Target, a RusA family crossover junction endodeoxyribonuclease from Betaproteobacteria: MILLPYPVSANRYWRTFRNRTVRSAEATKYRKEAQLAFLLAGSKKIDGPVRVAIKFHPRANKDGGASKSRLDIDNVIKVTLDALNGLAYDDDKQVVAVSAELSTPIPCGGLTVTMEAA

Starting nanobody, numbered sequentially along the chain: EVQLVESGGGLVQPGGSLRLSCAASGRTSSIKGVGWFRQAPGQEREFVALINAIEDKTDYSDSAKGRFTISRDNAKNTVYLQMNSLKPEDTGVYFCAALVWGYSIEIYWGQGTQVTVSS

Predicted complex (target, then binder):
């Protein structure tokens, strides 16, 4: 189980540069944060097919309810899978199943990610 | 909230040594681990070393193994990176990062400290 900070939005994660899609500086930083979290969790790279399960924790409002300004879950999936590419697996084509669901809000939001060999 | 301040960078000749410090303040009891990263001009930040706050388990990049040692002093809320046998390719800005896990999941970064290894 890997605990990640609130993801960078897809609109800020990728940028257009000379007609190419490239990772932004924010994305590159987020990927280094993911590397730290992955290593601290004692996680190991999976060499074959992998199943990824994502729990998306929205930012909590002052009353404890979920912020309405949360990212769309499909954008969360895209960013999460890219952030783990080169860490949990060498090629995102190894991901044969992905699930994502909203979970309990927490003060700064975040992700809980589990991965298993398929 | 957690604040991290790096110190101990400087100019050193190849083969020399430096000790970097990452001093943490604020809600330091929630820190699960601390890592060091470095960034040369025009390059991505790259992992150097980490220490887990629970069992003091450490991990190192290939370039750091055998030369660098990460450690911590809980009384001072400070993590150290001892760098020996420094090479010009170790030149860059060194950043510490802390993973906080408690009521929230956050990573805090320090401002960086410059390390320059030149003959």
């Amino acid at each position: 189980m890997i605990l990640l900070p609130y993801p960078v939005s897809a609109n800020r994660y990728w940028r257009t540069f000379r007609n190419r899609t490239v990772r932004s500086a924010e994305a590159t930083k987020y990927r280094k944060e993911a590397q730290l979290a992955f290593l601290l969790a004692g996680s190991k790279k999976i060499d074959g097919p992998v199943r990824v399960a994502i729990k998306f924790h929205p930012r909590a409002n002052k009353d404890g309810g979920a912020s309405k300004s949360r990212l769309d879950i499909d954008n969360v999936i895209k960013v999460t899978l890219d952030a783990l590419n080169g860490l949990a697996y060498d090629d995102d084509k190894q991901v044969v199943a992905v699930s994502a669901e909203l979970s309990t809000p927490i003060p700064c939001g975040g992700l809980t990610v589990t991965m298993e060999a398929a | 909230e957690v604040q991290l301040v790096e110190s101990g960078g400087g100019l050193v000749q190849p083969g020399g040594s430096l000790r970097l410090s990452c001093a943490a303040s604020g809600r330091t009891s929630s820190i699960k681990g601390v890592g060091w990263f470095r960034q040369a001009p025009g390059q991505e930040r790259e992992f150097v070393a980490l220490i887990n706050a629970i069992e003091d388990k450490t991990d190192y990049s290939d370039s750091a193994k055998g030369r660098f040692t990460i450690s911590r002093d809980n009384a001072k809320n400070t993590v150290y990176l001892q760098m020996n046998s420094l090479k010009p390719e170790d030149t860059g800005v060194y950043f510490c990062a802390a993973l906080v896990w408690g009521y929230s999941i956050e990573i805090y970064w320090g401002q960086g400290t410059q390390v320059t290894v030149s003959s």

All structures and binding effects described here are computed predictions, not measurements.

## Candidate 1: N52->V/I105->N

The binder's N52, in CDR2, grazes target L40, while I105, in CDR3, rests against target L3, L4 and I106. What happens when the first becomes nonpolar and the second polar?

Prediction: The candidate comes out far behind, with no reliable pose, so the starting design remains the baseline. A polar amide probably suits I105's hydrophobic surroundings poorly, though either mutation could be responsible.

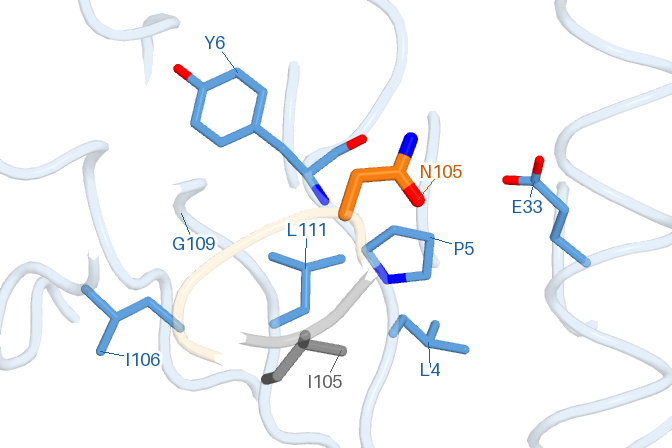
I105->N overlaid on the earlier pose, with the old side chain gray, the new one orange and target residues, including L4, P5 and I106, blue. The close-ups each come from a single predicted structure, whose polar contacts are dashed; some don't hold up in repeat predictions, and the text doesn't count them.

## Candidate 2: L50->F/E106->D

L50 in CDR2 meets target L36, L39 and L40, and E106 in CDR3 touches target C108. How do a larger hydrophobe and a shorter acid fare?

Prediction: The modelled interface deteriorates sharply, and no dependable pose emerges. The ring may crowd the target helix, but its effect cannot be separated from the aspartate's.

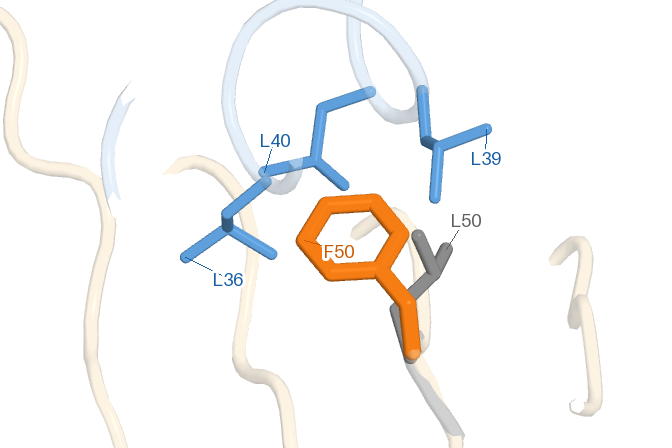
L50->F overlaid on the earlier pose, beside target L36, L39 and L40.

## Candidate 3: G33->S

G33 in CDR1 only brushes target L40. What does adding a small polar side chain do?

Prediction: The modelled interaction gets stronger, and G33->S enters the baseline. Serine lies against target L40 and hydrogen-bonds to its backbone, plausibly anchoring CDR1 near the helix's end.

The pose also shifts. Binder K32 and I54 reach target L3, and binder F37 reaches target L40, while framework residues E44, R45 and F47 lose their respective contacts with target T28, K32 and Q35.

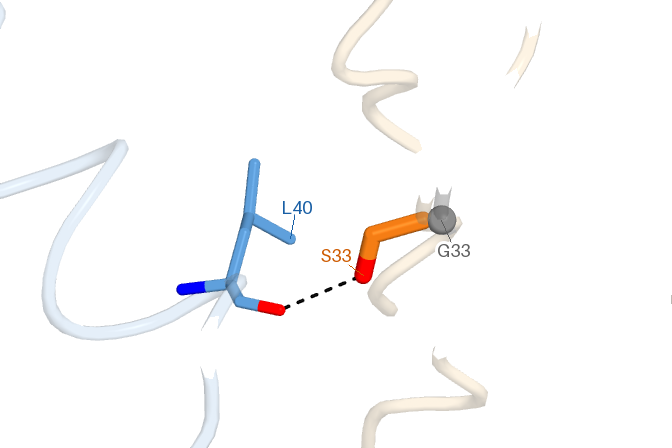
G33->S beside target L40, with the old binder overlaid on the new pose.

## Candidate 4: A97->N

A97, at the start of CDR3, scarcely reaches target L40. How does the larger asparagine compare?

Prediction: It comes out behind and is dropped. N97 contacts target L40, but binder F37 trades that leucine for target L39. An amide is probably a poorer partner for L40 than the aromatic ring.

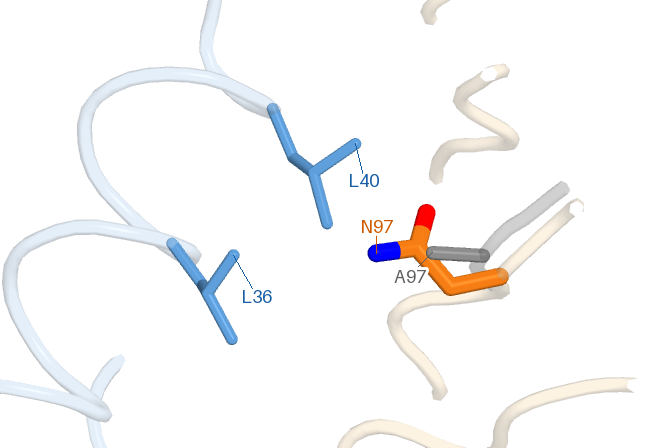
A97->N with target L36 and L40.

## Candidate 5: E55->A

E55 in CDR2 hydrogen-bonds to the backbone of target M1. What follows from trimming it to alanine?

Prediction: The modelled interaction gets weaker, so E55 stays. Alanine makes no lasting contact, and binder K57 loses its hydrogen bond to the backbone of target A41. These missing bonds likely explain the decline.

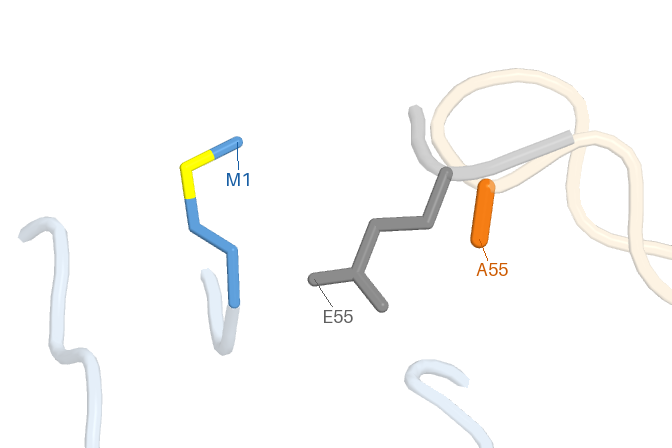
E55->A with target M1.

## Candidate 6: L99->F

L99 in CDR3 sits against target L3 and L40. What does an aromatic ring do among these leucines?

Prediction: The candidate falls far behind, without a trustworthy pose. Since phenylalanine is also hydrophobic, its size or shape is the likely problem.

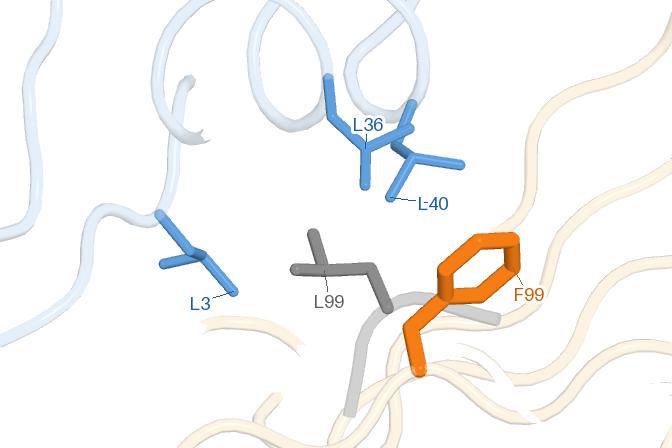
L99->F with target L3, L36 and L40.

## Candidate 7: E55->N

Can a shorter, neutral amide stand in for the binder's E55, with its hydrogen bond to the backbone of target M1?

Prediction: The modelled interface deteriorates. N55 finds no consistent partner, binder N52 and K57 lose their hydrogen bonds to the target backbone, and binder I54 leaves target L3. Taken with the alanine result, this suggests that glutamate's reach or charge matters in this baseline.

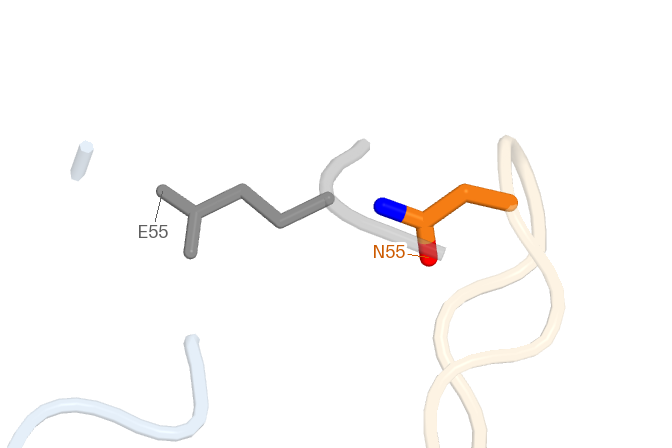
E55->N, with the old binder overlaid on the new pose and no target residue near enough to draw.

## Candidate 8: D59->E/L99->I

D59 in CDR2 forms a salt bridge with target K44, and binder L99 contacts target L3 and L40. What comes of two conservative mutations?

Prediction: The modelled interaction gets much weaker, and neither is kept. The salt bridge survives and I99 touches target L3, A37 and L40, but binder Y103 loses its backbone hydrogen bond with target C108. Isoleucine's branching may disturb CDR3, although the contacts hardly explain so large a drop.

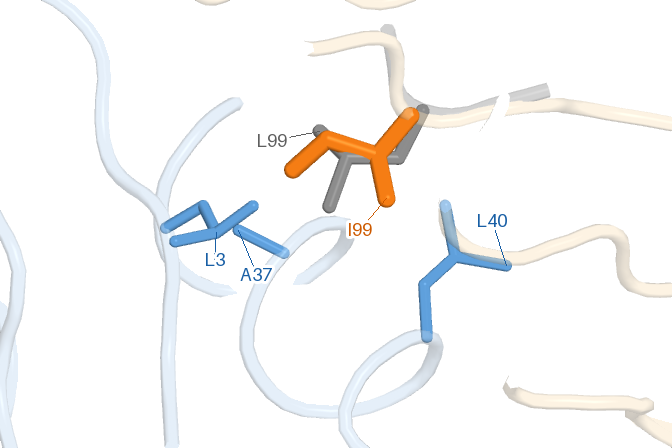
L99->I with target L3, A37 and L40.

## Candidate 9: V34->M/W101->F

V34 in CDR1 grazes target L40, while W101 in CDR3 lies against target L3, H57 and I106. What if the first lengthens and the second shrinks?

Prediction: The pair comes out ahead and joins the baseline. F101 keeps the same partners, M34 still only grazes target L40, and binder L99 gains target A41. Binder N52 and E55 lose their hydrogen bonds to the target, and I54 leaves target L3, so those contacts appear dispensable here. A better central fit may compensate, but neither mutation can take sole credit.

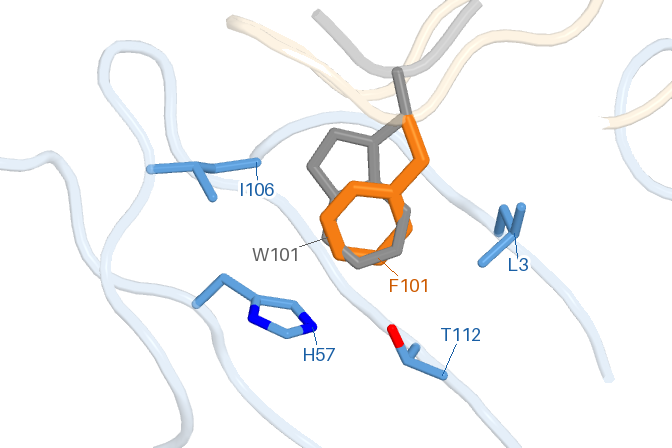
W101->F with target L3, H57, I106 and T112.

## Candidate 10: I107->Y

I107 in CDR3 faces the target helix at L36, A37 and L40. How does tyrosine fare there?

Prediction: The modelled interface deteriorates severely, leaving no reliable pose. The space against the helix probably suits a compact hydrophobe better than a long ring with a polar tip.

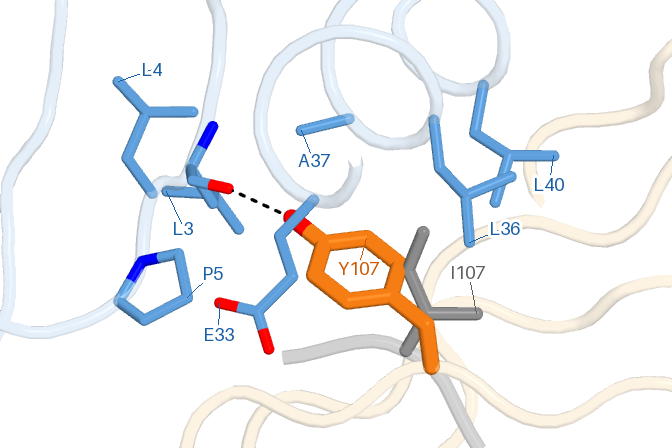
I107->Y with target residues including E33, L36, A37 and L40.

## Candidate 11: K32->R/L99->M

The binder's K32, in CDR1, touches target L3, and its L99 now meets target L3, L40 and A41. What happens when both change shape but keep their chemical class?

Prediction: This candidate lands far behind and cannot be placed with confidence. Arginine may contribute, but the recurring declines when L99 changes suggest that leucine's shape matters.

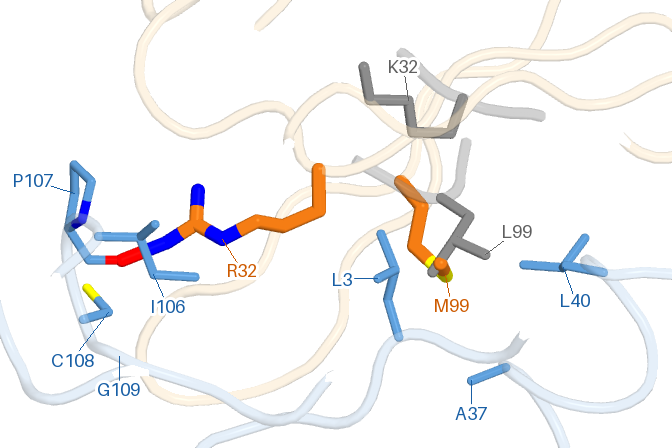
K32->R/L99->M with target residues including L3, A37 and L40.

## Candidate 12: S33->A/Y103->D

Binder S33 contacts target L40 and hydrogen-bonds to its backbone. Y103 in CDR3 leans on target P107 and bonds backbone to backbone with target C108. What results from removing serine's hydroxyl and exchanging the ring for an acid?

Prediction: The modelled interaction becomes far weaker, with no dependable pose. Alanine cannot make a side-chain hydrogen bond, and aspartate offers proline little nonpolar surface, so either could be the cause.

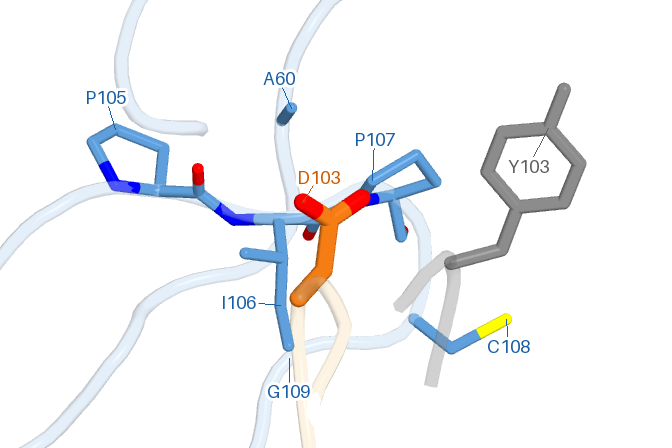
Y103->D overlaid on the earlier pose, near target I106, P107 and C108.

## Candidate 13: L50->W/Y103->W

Binder L50 touches target L40, while binder Y103 engages target P107 and the backbone of C108. How does tryptophan do at both sites?

Prediction: The pair comes out far behind, and its pose is uncertain. Crowding at position 50 would agree with candidate 2, but neither candidate isolates that position.

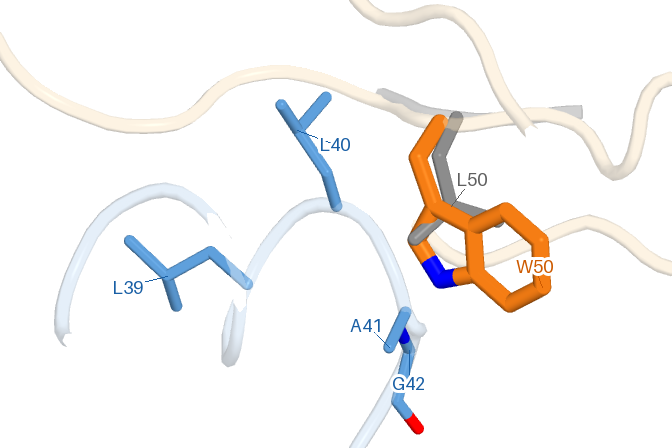
L50->W with target L39, L40, A41 and G42.

## Candidate 14: M34->I

The binder's M34 makes only glancing contact with target L40. Does switching to isoleucine matter?

Prediction: The modelled interface deteriorates greatly, so M34 stays. I34 is just as peripheral, while binder I105 gains target P5 and binder L99 loses target A41. That A41 contact was also absent with valine at 34, so methionine may support the loops in a way beta-branched residues do not.

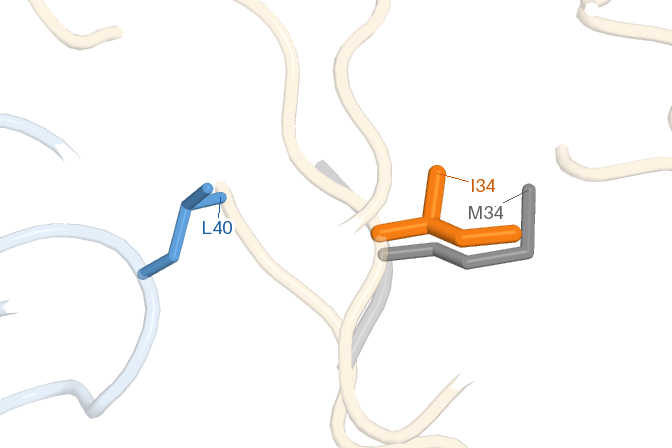
M34->I with target L40.

## Candidate 15: L50->P/D59->S

In CDR2, L50 rests on target L40 and D59 pairs with target K44. What do proline and serine change?

Prediction: The modelled interaction gets much weaker, and both are discarded. P50 touches target L40 and G42, and binder A97 gains L40, but S59 merely brushes target G42 and K44. Binder L99 loses target L40 and A41, and binder I107 loses target A37. The missing salt bridge and loosened central packing probably both count.

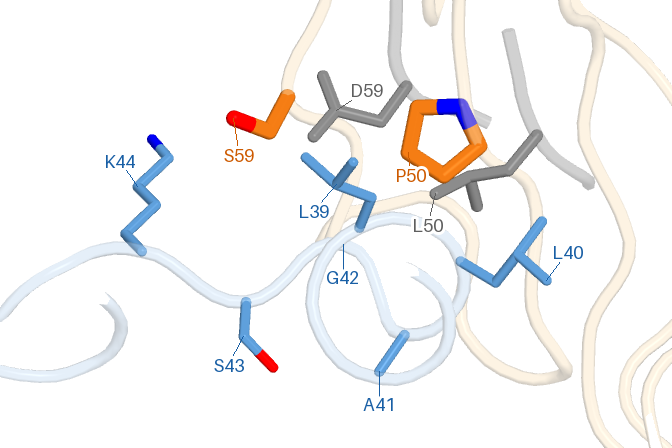
L50->P/D59->S with target residues including L40, G42 and K44.

## Candidate 16: K32->Y

The binder's K32 lies against target L3. What happens when an aromatic ring replaces this charged chain?

Prediction: The modelled interface improves, and K32->Y is carried forward. Y32 spans target L3 and A41, and binder F101 gains target T112. Binder S33 loses its packing against target L40 but keeps its hydrogen bond. The ring likely covers this nonpolar patch better than lysine does.

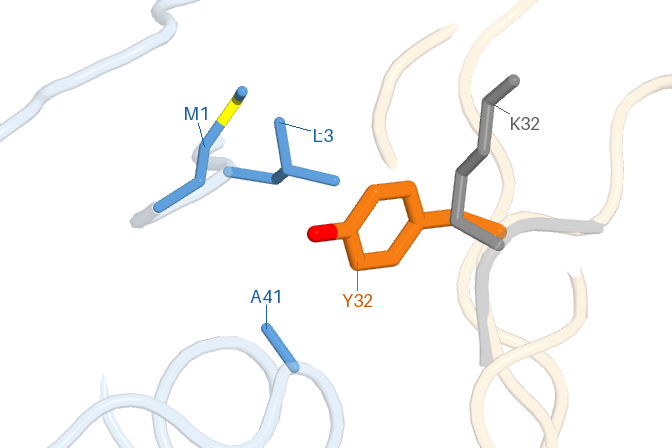
K32->Y with target M1, L3 and A41.

## Candidate 17: I107->Y

Binder I107 still contacts target L36, A37 and L40. With Y32 in the baseline, how does tyrosine at 107 compare?

Prediction: It again comes out far behind, with no reliable pose, and I107 stays. The same result in two backgrounds points to a local limit on size or polarity.

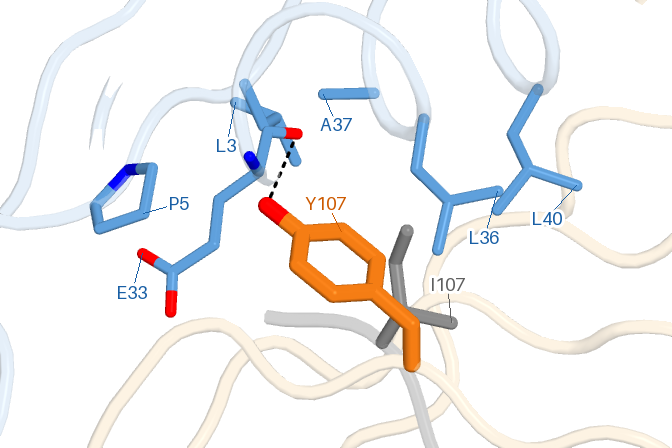
I107->Y with target residues including P5, L36, A37 and L40.

## What the predictions favor

The best design is candidate 16, which carries K32->Y/G33->S/V34->M/W101->F. It comes out far ahead of the start in the prediction, with a confidently modelled interface.

Final sequence: EVQLVESGGGLVQPGGSLRLSCAASGRTSSIYSMGWFRQAPGQEREFVALINAIEDKTDYSDSAKGRFTISRDNAKNTVYLQMNSLKPEDTGVYFCAALVFGYSIEIYWGQGTQVTVSS

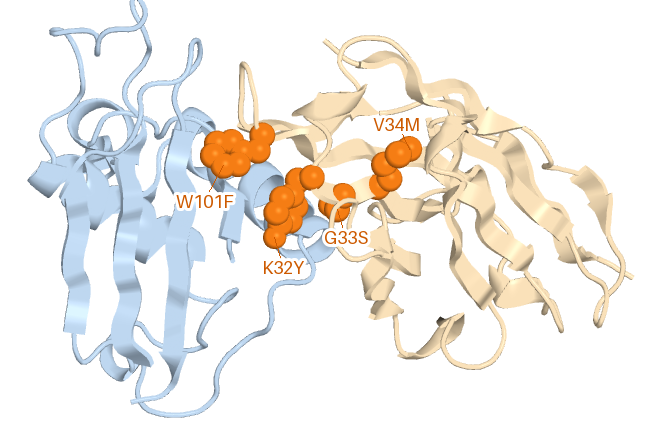
The final complex, with the target pale blue, the binder pale orange and side chains that differ from the start as orange spheres.

The predictions favor closely fitted hydrophobic cover over target L3 and the helix from L36 to A41. The binder supplies aliphatic L50, L99 and I107, aromatic Y32, and the framework rings F37, F47 and W109. Its F101 and I105 extend that cover to target I106, while Y103 and S104 meet target P107 and C108. Methionine is favored at binder position 34 despite little direct contact.

The favored polar contacts are specific: binder S33 bonds to the backbone of target L40, binder D59 pairs with target K44, and binder Y103 shares a backbone hydrogen bond with target C108.

In the binder, the predictions argue against phenylalanine at 99, tyrosine at 107, isoleucine at 34 and asparagine at 97. Less certainly, because these mutations came in pairs, they also disfavor rings or proline at 50, a polar residue at 105, and replacing D59 or Y103.